Target, a CoA-binding protein from the Bacteroidota/Chlorobiota group: MGMKDILEKVNTIAVIGFSGDSNRPSNIIGKYLSEKGYKVYGVNPNLWRKKVDDVNIVKRISKLPEKIDLFNIFRNPEFLPEVVQEIAALPYKPHAIWTQLGVINAKAKAFAEENGIKYIEDECIYLIHRNEFK

Starting nanobody, numbered sequentially along the chain: QVQLQESGGGLVQAGGSLRLSCAASGNEFIIGSMGWYRQAPGKEREFVASIGRDGSTKYADSVKGRFTISRDNAKNTVYLQMNSLKPEDTAVYYCAVKVFYLRFNADEFSYWGQGTQVTVSS

Computed backbone of the complex, before any changes:
């Protein structure tokens, strides 16, 4: 299943490392996805607001209130194994994990794939969506 | 690497109007805030107007009510509509953009255009 097919299939997206700063890529991209019809959550332990525009905020992956089809990750690559382990520990499997440009961790990728989770690495979901869906 | 293309400057009589444009091009970035600064001969470069990605605007007191900043996010272009121009508006106008590269851990950068001359004759 390619990147376009995943974006056509998923409905709920969690942006890991979502920023409350409207000038940061994770904020802009999360809002773009929300405007395009996805139900978007932001995960950030340091963001005190429960909502930023149409993006609902939780502090931890375990606090997400529904099943998440796709996790889009904006975190320092050294933390990726921990993040992927948290996702794999959920009582369900997402359709995909998708890491932003420059977010590369071979151990995290291998672990996700060993657990049957599709792993898109080092790709910008915003650029892919713009190019494939006008 | 971001490239900026400015246009719209020129000579105009006092009370006239000009519209400046600045288009940003390049790969793997998001344009954050966009704005205009100006520099008259022998003076420091000064802020004129800025517009955030959300459309929020700021203006220098000296131009409020006369200048309108706008942007087209699809074209990565900022515009400055300058009405009721005065001789004191004569300056080189510089486009300024804040860029966030889409790669993780990239720093934000500010880029400046090469400037366009605006001359308002009395």
């Amino acid at each position: 299943m390619g990147m376009k097919d995943i974006l056509e299939k998923v409905n709920t997206i969690a942006v890991i490392g979502f920023s409350g700063d409207s000038n940061r890529p994770s904020n802009i991209i999360g809002k773009y996805l929300s405007e395009k019809g996805y139900k978007v959550y932001g995960v950030n332990p340091n963001l005190w607001r429960k909502k930023v525009d149409d993006v609902n905020i939780v502090k931890r992956i375990s606090k997400l209130p529904e099943k998440i089809d796709l996790f889009n990750i904006f975190r320092n690559p050294e933390f990726l194994p921990e993040v992927v382990q948290e996702i794999a520990a959920l009582p369900y499997k997402p359709h995909a994990i998708w890491t932003q440009l420059g977010v590369i961790n071979a151990k995290a990728k291998a672990f996700a794939e060993e657990n049957g989770i599709k792993y898109i690495e080092d790709e910008c979901i915003y650029l892919i969506h713009r190019n494939e869906f006008k | 690497q971001v490239q900026l293309q400015e246009s719209g400057g020129g000579l105009v009589q006092a009370g006239g109007s000009l519209r400046l444009s600045c288009a940003a091009s390049g790969n793997e970035f998001i344009i954050g805030s966009m704005g205009w600064y100006r520099q008259a001969p022998g003076k420091e470069r000064e802020f004129v107007a800025s517009i955030g990605r959300d459309g929020s605007t700021k203006y220098a007191d000296s131009v409020k009510g006369r200048f309108t900043i706008s942007r087209d996010n699809a074209k990565n272009t900022v515009y400055l509509q300058m009405n009721s121009l005065k001789p004191e508006d004569t300056a080189v106008y510089y486009c300024a953009v804040k860029v966030f590269y889409l790669r993780f851990n990239a720093d934000e950068f500010s880029y400046w255009g090469q400037g366009t001359q605006v001359t308002v004759s009395s």

All structures and outcomes below are computational predictions, and none was tested experimentally.

## Design 1: L102D+F104Q

In a word, the prediction for L102D+F104Q was worse. Both substitutions replaced hydrophobic CDR3 side chains with polar ones. Neither this variant nor the starting nanobody, which remained the incumbent, could be placed reliably on the target, so contacts offered no explanation.

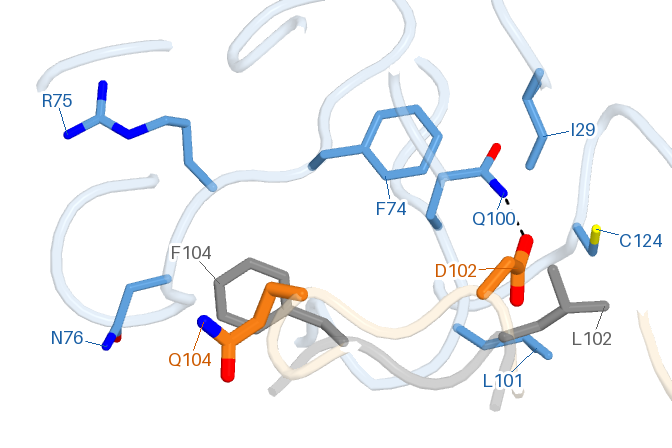
L102D+F104Q, with old side chains in gray, new ones in orange and target residues, including Phe74, Gln100 and Leu101, in blue. In every panel, a dashed line is a polar contact in that particular model; the text goes by what most predictions agree on, which may be fewer bonds.

## Design 2: L102V

The L102V variant looked like a worse predicted binder than the incumbent. Valine is hydrophobic but shorter than leucine, so reach may have mattered, although neither sequence had a dependable binding mode to support that inference.

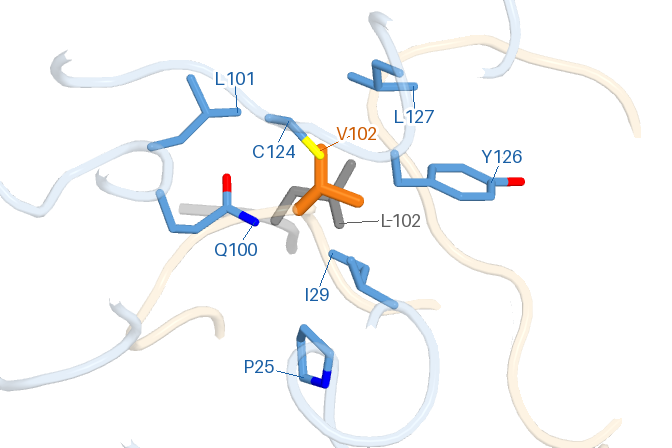
L102V near target Pro25, Leu101, Cys124 and Leu127.

## Design 3: E108N

Predicted affinity following E108N turned out higher. The nanobody now adopted a defined position, with Asn108 in CDR3 hydrogen-bonded to the backbone of target Asn23. An amide can donate a hydrogen bond where a carboxylate cannot, which may have suited this target loop. E108N was carried forward.

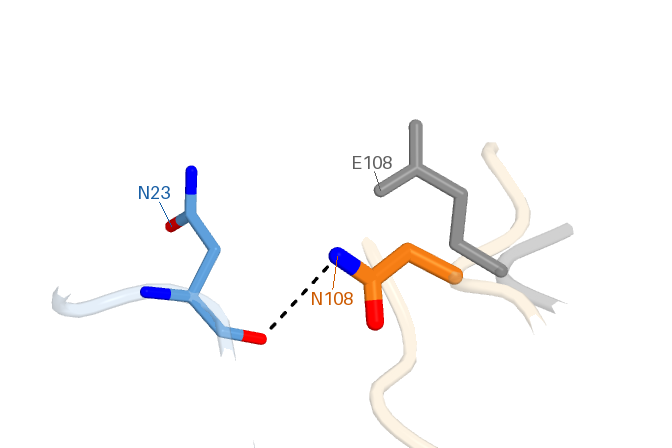
E108N beside target Asn23.

## Design 4: F104D+N108L

Set against the incumbent, F104D+N108L was predicted to bind far worse. Binder Phe104 had rested against target Phe74, Arg75, Asn76, Pro77 and Val103 and shared a main-chain hydrogen bond with target Leu101, while Asn108 had bonded to target Asn23. The variant had no reliable placement, and losing either the ring or the amide could have been responsible.

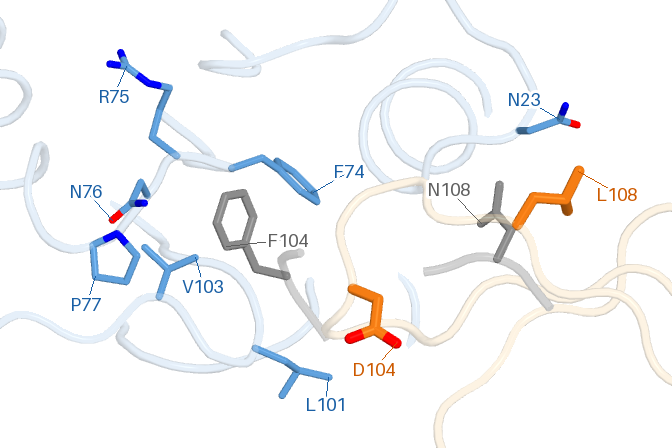
F104D+N108L overlaid on the incumbent's pose, with target Asn23, Phe74 and Leu101.

## Design 5: L102R

Put briefly, the prediction for L102R was far worse. Binder Leu102 had contacted target Cys124 and Leu127 and made a backbone hydrogen bond to target Gln100. With arginine, no well-defined complex emerged, probably because a long, charged side chain was ill suited to that nonpolar patch.

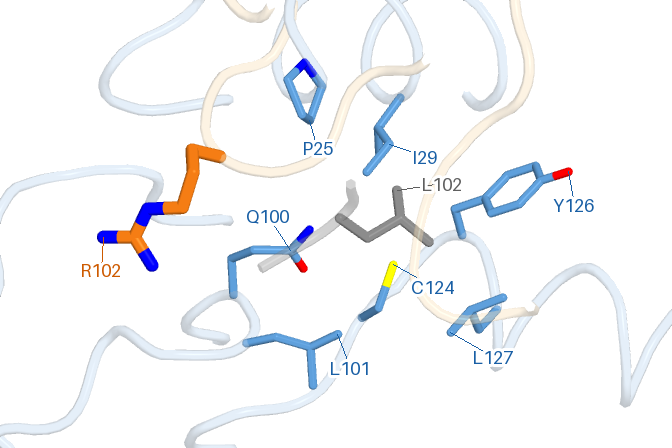
L102R overlaid on the incumbent's pose, with target Gln100, Cys124 and Leu127.

## Design 6: F100S+F104E

The F100S+F104E variant appeared, as modelled, a far worse binder than the incumbent. In CDR3, Phe100 had lain against target Asn23 and Ile28, and Phe104 against the target segment from Phe74 to Pro77. With both rings replaced by polar groups, the binding mode became uncertain, and the two effects could not be separated.

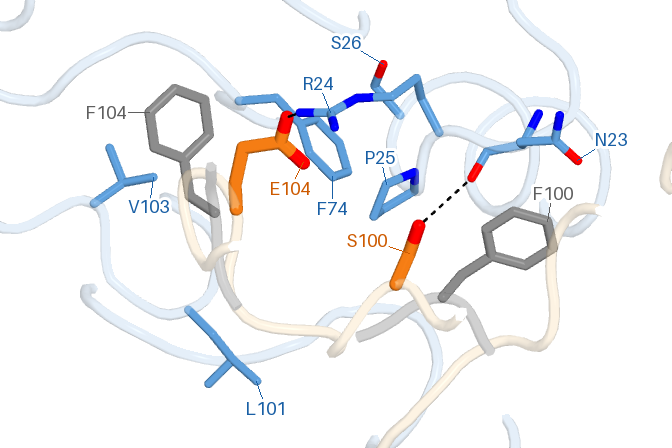
F100S+F104E near target Asn23, Pro25, Phe74 and Val103.

## Design 7: A106Y

Computed affinity after A106Y was lower. Ala106 in CDR3 had only grazed target Arg24, and the tyrosine variant could not be positioned with confidence. The bulky ring may have disturbed the binder loop, but so marginal a contact did not explain the decline.

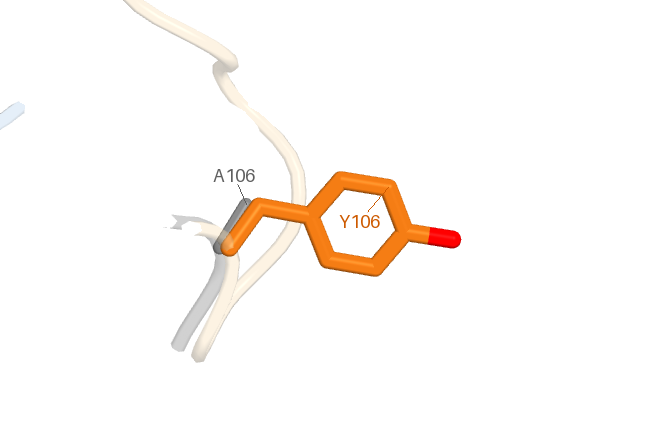
A106Y, with no target residue near enough to be drawn.

## Design 8: I30V

Compared with the incumbent, I30V was judged about equivalent in predicted binding. Ile30 in CDR1 had contacted target Tyr126, whereas valine touched both Ile28 and Tyr126 of the target. Elsewhere, the hydrogen bond from binder Asn108 to target Asn23 disappeared. The site seemed to accept either branched aliphatic side chain, and Ile30 was retained.

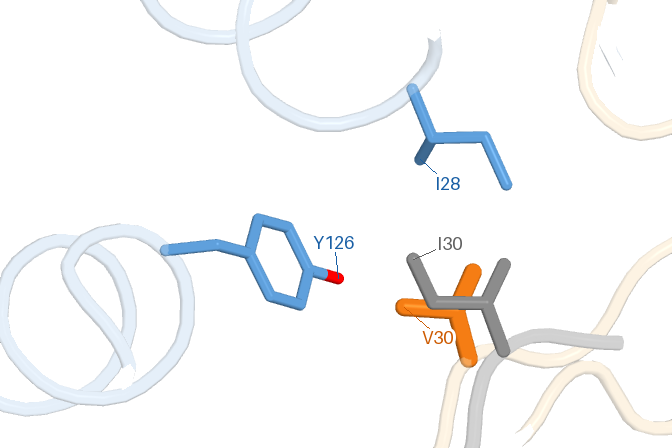
I30V beside target Ile28 and Tyr126.

## Design 9: G32P+R53F

The computed verdict on G32P+R53F was, in a word, better. Gly32 in CDR1 had made no consistent contact, but proline settled against target Asn23 and Ile28. Arg53 in CDR2 had merely brushed target Ile28, whereas phenylalanine engaged both that residue and target Tyr126. Binder Phe100 exchanged target Ile28 for Arg24 and Pro25, binder Leu102 also reached Pro25, and binder Asn108 lost its hydrogen bond.

Fuller nonpolar coverage of the target's helical Ile28 and Tyr126 was a plausible cause, though neither substitution was tested alone. Both were carried forward.

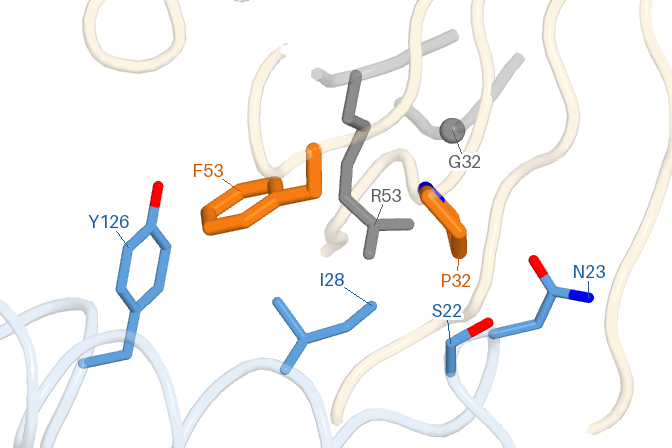
G32P+R53F with target Ser22, Asn23, Ile28 and Tyr126.

## Design 10: F104P+A106G

The F104P+A106G variant looked weaker than the incumbent in predicted binding. Binder Phe104 had covered target Phe74 to Pro77, Gly102 and Val103, with a main-chain hydrogen bond to target Leu101. Proline kept none of these interactions, and binder position 106 made no stable contact before or after. Binder Leu102 gained target Leu101, while Phe100 lost target Asn23. Proline restricts the backbone and lacks an amide hydrogen, and glycine adds flexibility, so either might have unsettled CDR3.

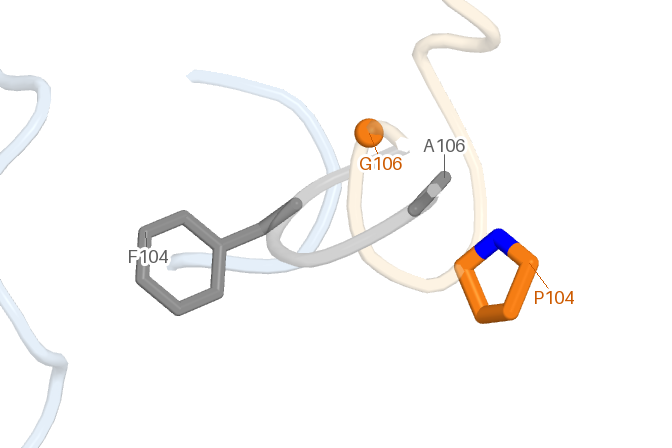
F104P+A106G, with the incumbent overlaid on the new pose and no target residue close enough to be drawn.

## Design 11: P32I+F104P

Modelled affinity following P32I+F104P proved far lower. Binder Pro32 had sat against target Asn23 and Ile28, and Phe104 against the patch around target Phe74, but the variant lacked a credible binding mode. The drop exceeded that of design 10, which shared F104P, hinting that isoleucine was a poor replacement for Pro32 without isolating its effect.

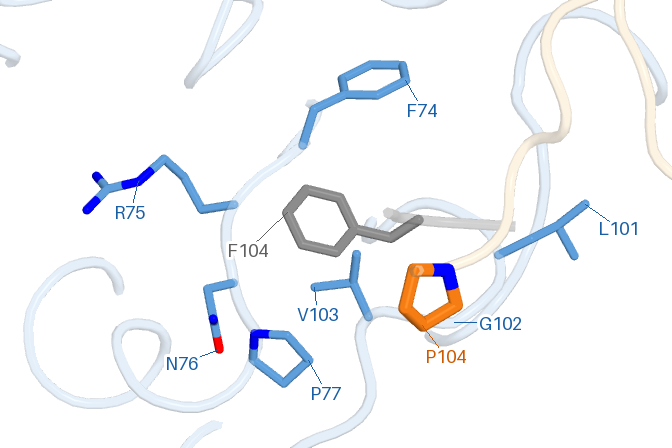
F104P overlaid on the incumbent's pose, with target Phe74 to Pro77 and Leu101 to Val103.

## Design 12: I30Y+R103I

Assessed against the incumbent, I30Y+R103I had far worse predicted binding. Binder Ile30 had contacted target Ile28 and Tyr126, while Arg103 in CDR3 had lain along target Leu101 and formed a salt bridge with target Asp122. The variant's position was unresolved. Isoleucine cannot make that charge pair and tyrosine may have been too large at position 30, so either could have contributed.

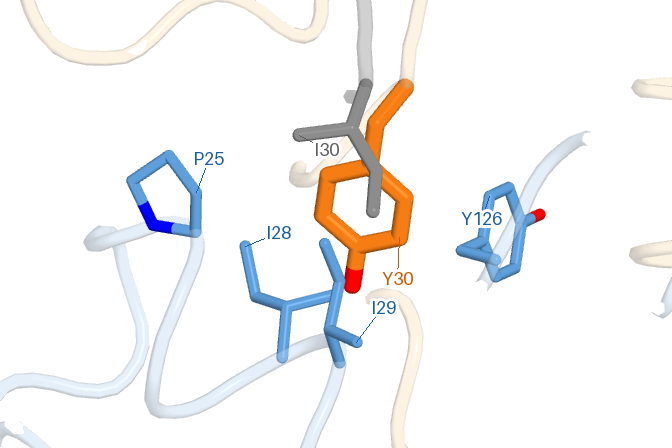
I30Y near target Pro25, Ile28, Ile29 and Tyr126.

## Design 13: K98R+F104E

In short, the prediction for K98R+F104E was far better. Lys98 in CDR3 had made no persistent contact, whereas arginine both rested on and hydrogen-bonded to target Asn23. Glu104 gave up all the contacts of Phe104, including the main-chain bond to target Leu101. Meanwhile, binder Leu102 gained contact with that leucine, and binder Asn105 formed a hydrogen bond to target Arg24.

The broad, hydrogen-donating guanidinium group may have anchored CDR3, and removing the ring may have let the loop resettle. Neither substitution could be credited alone, but the extensive Phe104 contacts were dispensable in this background. Both were carried forward.

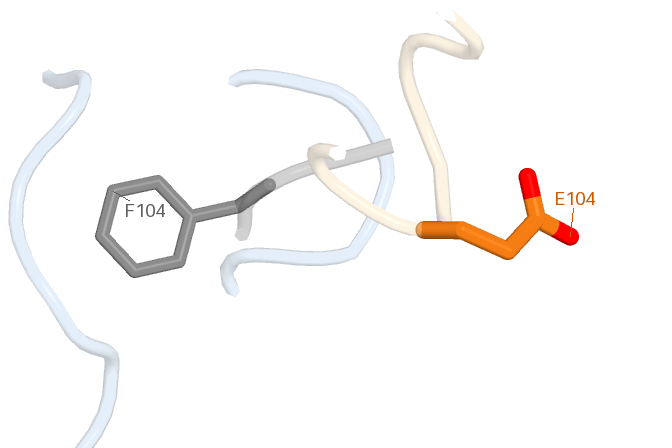
F104E, with the previous incumbent overlaid on the new pose and no target residue close enough to be drawn.

## Design 14: E28Y+P32D

The E28Y+P32D variant emerged as a far worse predicted binder than the incumbent. In CDR1, Glu28 had contacted target Leu101, and Pro32 had contacted target Asn23 and Ile28. No trustworthy placement remained. A carboxylate beside the nonpolar Ile28 was a plausible liability, although the tyrosine could also have been at fault.

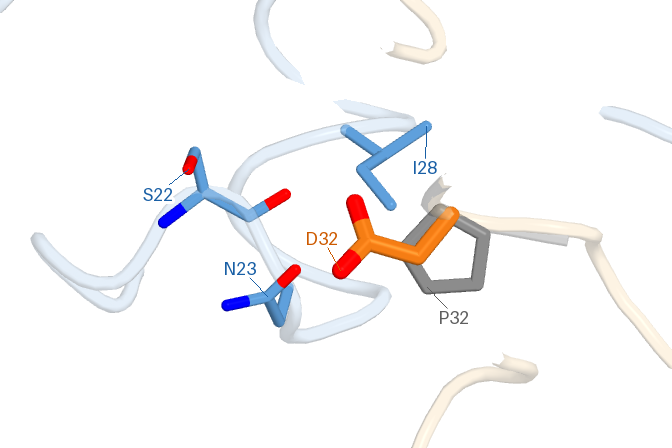
P32D overlaid on the incumbent's pose, with target Ser22, Asn23 and Ile28.

## Design 15: F100Q

Predicted affinity after F100Q was far lower. Binder Phe100 had covered target Arg24 and Pro25, and glutamine retained only Pro25. Binder Arg98 also lost both its packing and its hydrogen bond with target Asn23, and Asn105 lost its bond to target Arg24. This single substitution suggested that the ring held neighbouring CDR3 residues in position as well as making contacts of its own.

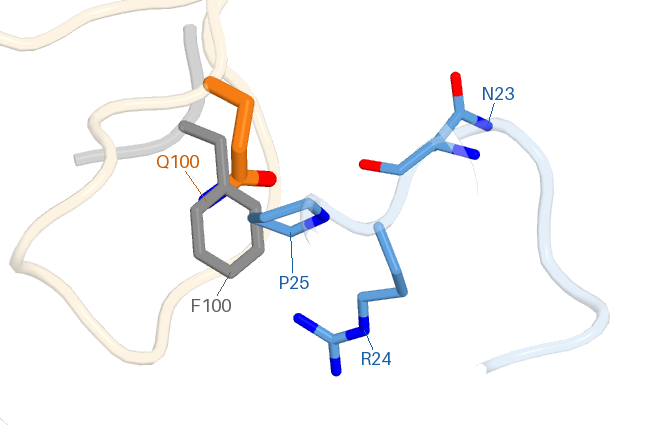
F100Q with target Asn23, Arg24 and Pro25.

## Design 16: F29L+R103S

Weighed against the incumbent, F29L+R103S was computed to bind far worse. Phe29 in CDR1 had only skimmed target Leu127, whereas binder Arg103 had contacted target Leu101 and paired with target Asp122. The variant could not be placed reliably. Loss of the arginine's interactions was a likely cause, consistent with design 12, but a role for Phe29 in shaping CDR1 could not be excluded.

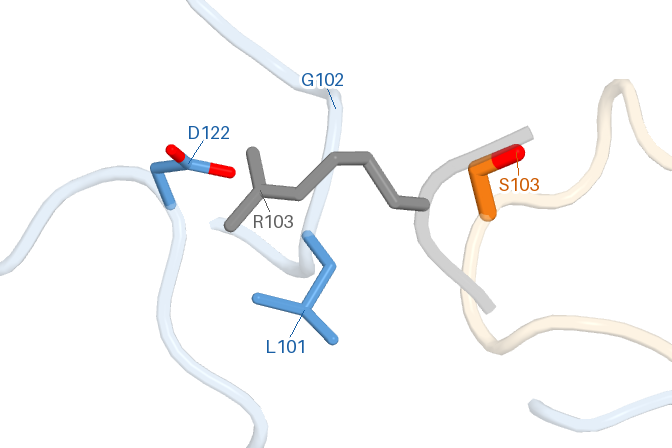
R103S near target Leu101, Gly102 and Asp122.

## Final design and target preferences

The best design overall was design 13, which carried G32P+R53F+K98R+F104E+E108N. It had a confidently modelled interface and was predicted to bind far better than the starting nanobody.

Final sequence: QVQLQESGGGLVQAGGSLRLSCAASGNEFIIPSMGWYRQAPGKEREFVASIGFDGSTKYADSVKGRFTISRDNAKNTVYLQMNSLKPEDTAVYYCAVRVFYLRENADNFSYWGQGTQVTVSS

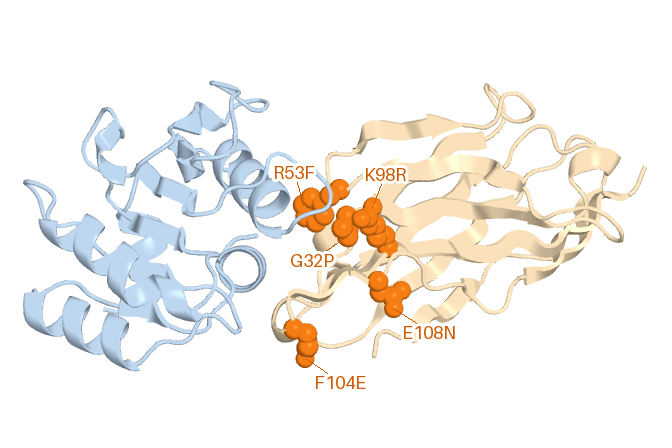
The final complex, with the target in pale blue, the binder in pale orange and side chains differing from the start as orange spheres.

The predictions favored nonpolar coverage of the target's helical surface. On the binder, this meant isoleucine or valine at position 30 and phenylalanine at 53 against target Ile28 and Tyr126, proline at 32 against target Asn23 and Ile28, and leucine at 102 against target Pro25, Leu101, Cys124 and Leu127. Binder Glu28 and framework Ala74 added contacts with target Leu101 and Arg130, respectively.

They also favored an aromatic ring at binder position 100 over target Arg24 and Pro25, flanked by hydrogen bonds from Arg98 to target Asn23 and from Asn105 to target Arg24, together with a salt bridge from Arg103 to target Asp122. Binder positions 104 and 108 made no steady contact in the final complex, despite the early gain from E108N.

The clearest changes to avoid, each predicted to weaken binding on its own, were glutamine at binder position 100, valine or arginine at 102, and tyrosine at 106. Replacing Pro32 or Arg103, or introducing tyrosine at 30 or proline at 104, was also disfavored, although that evidence came only from paired substitutions.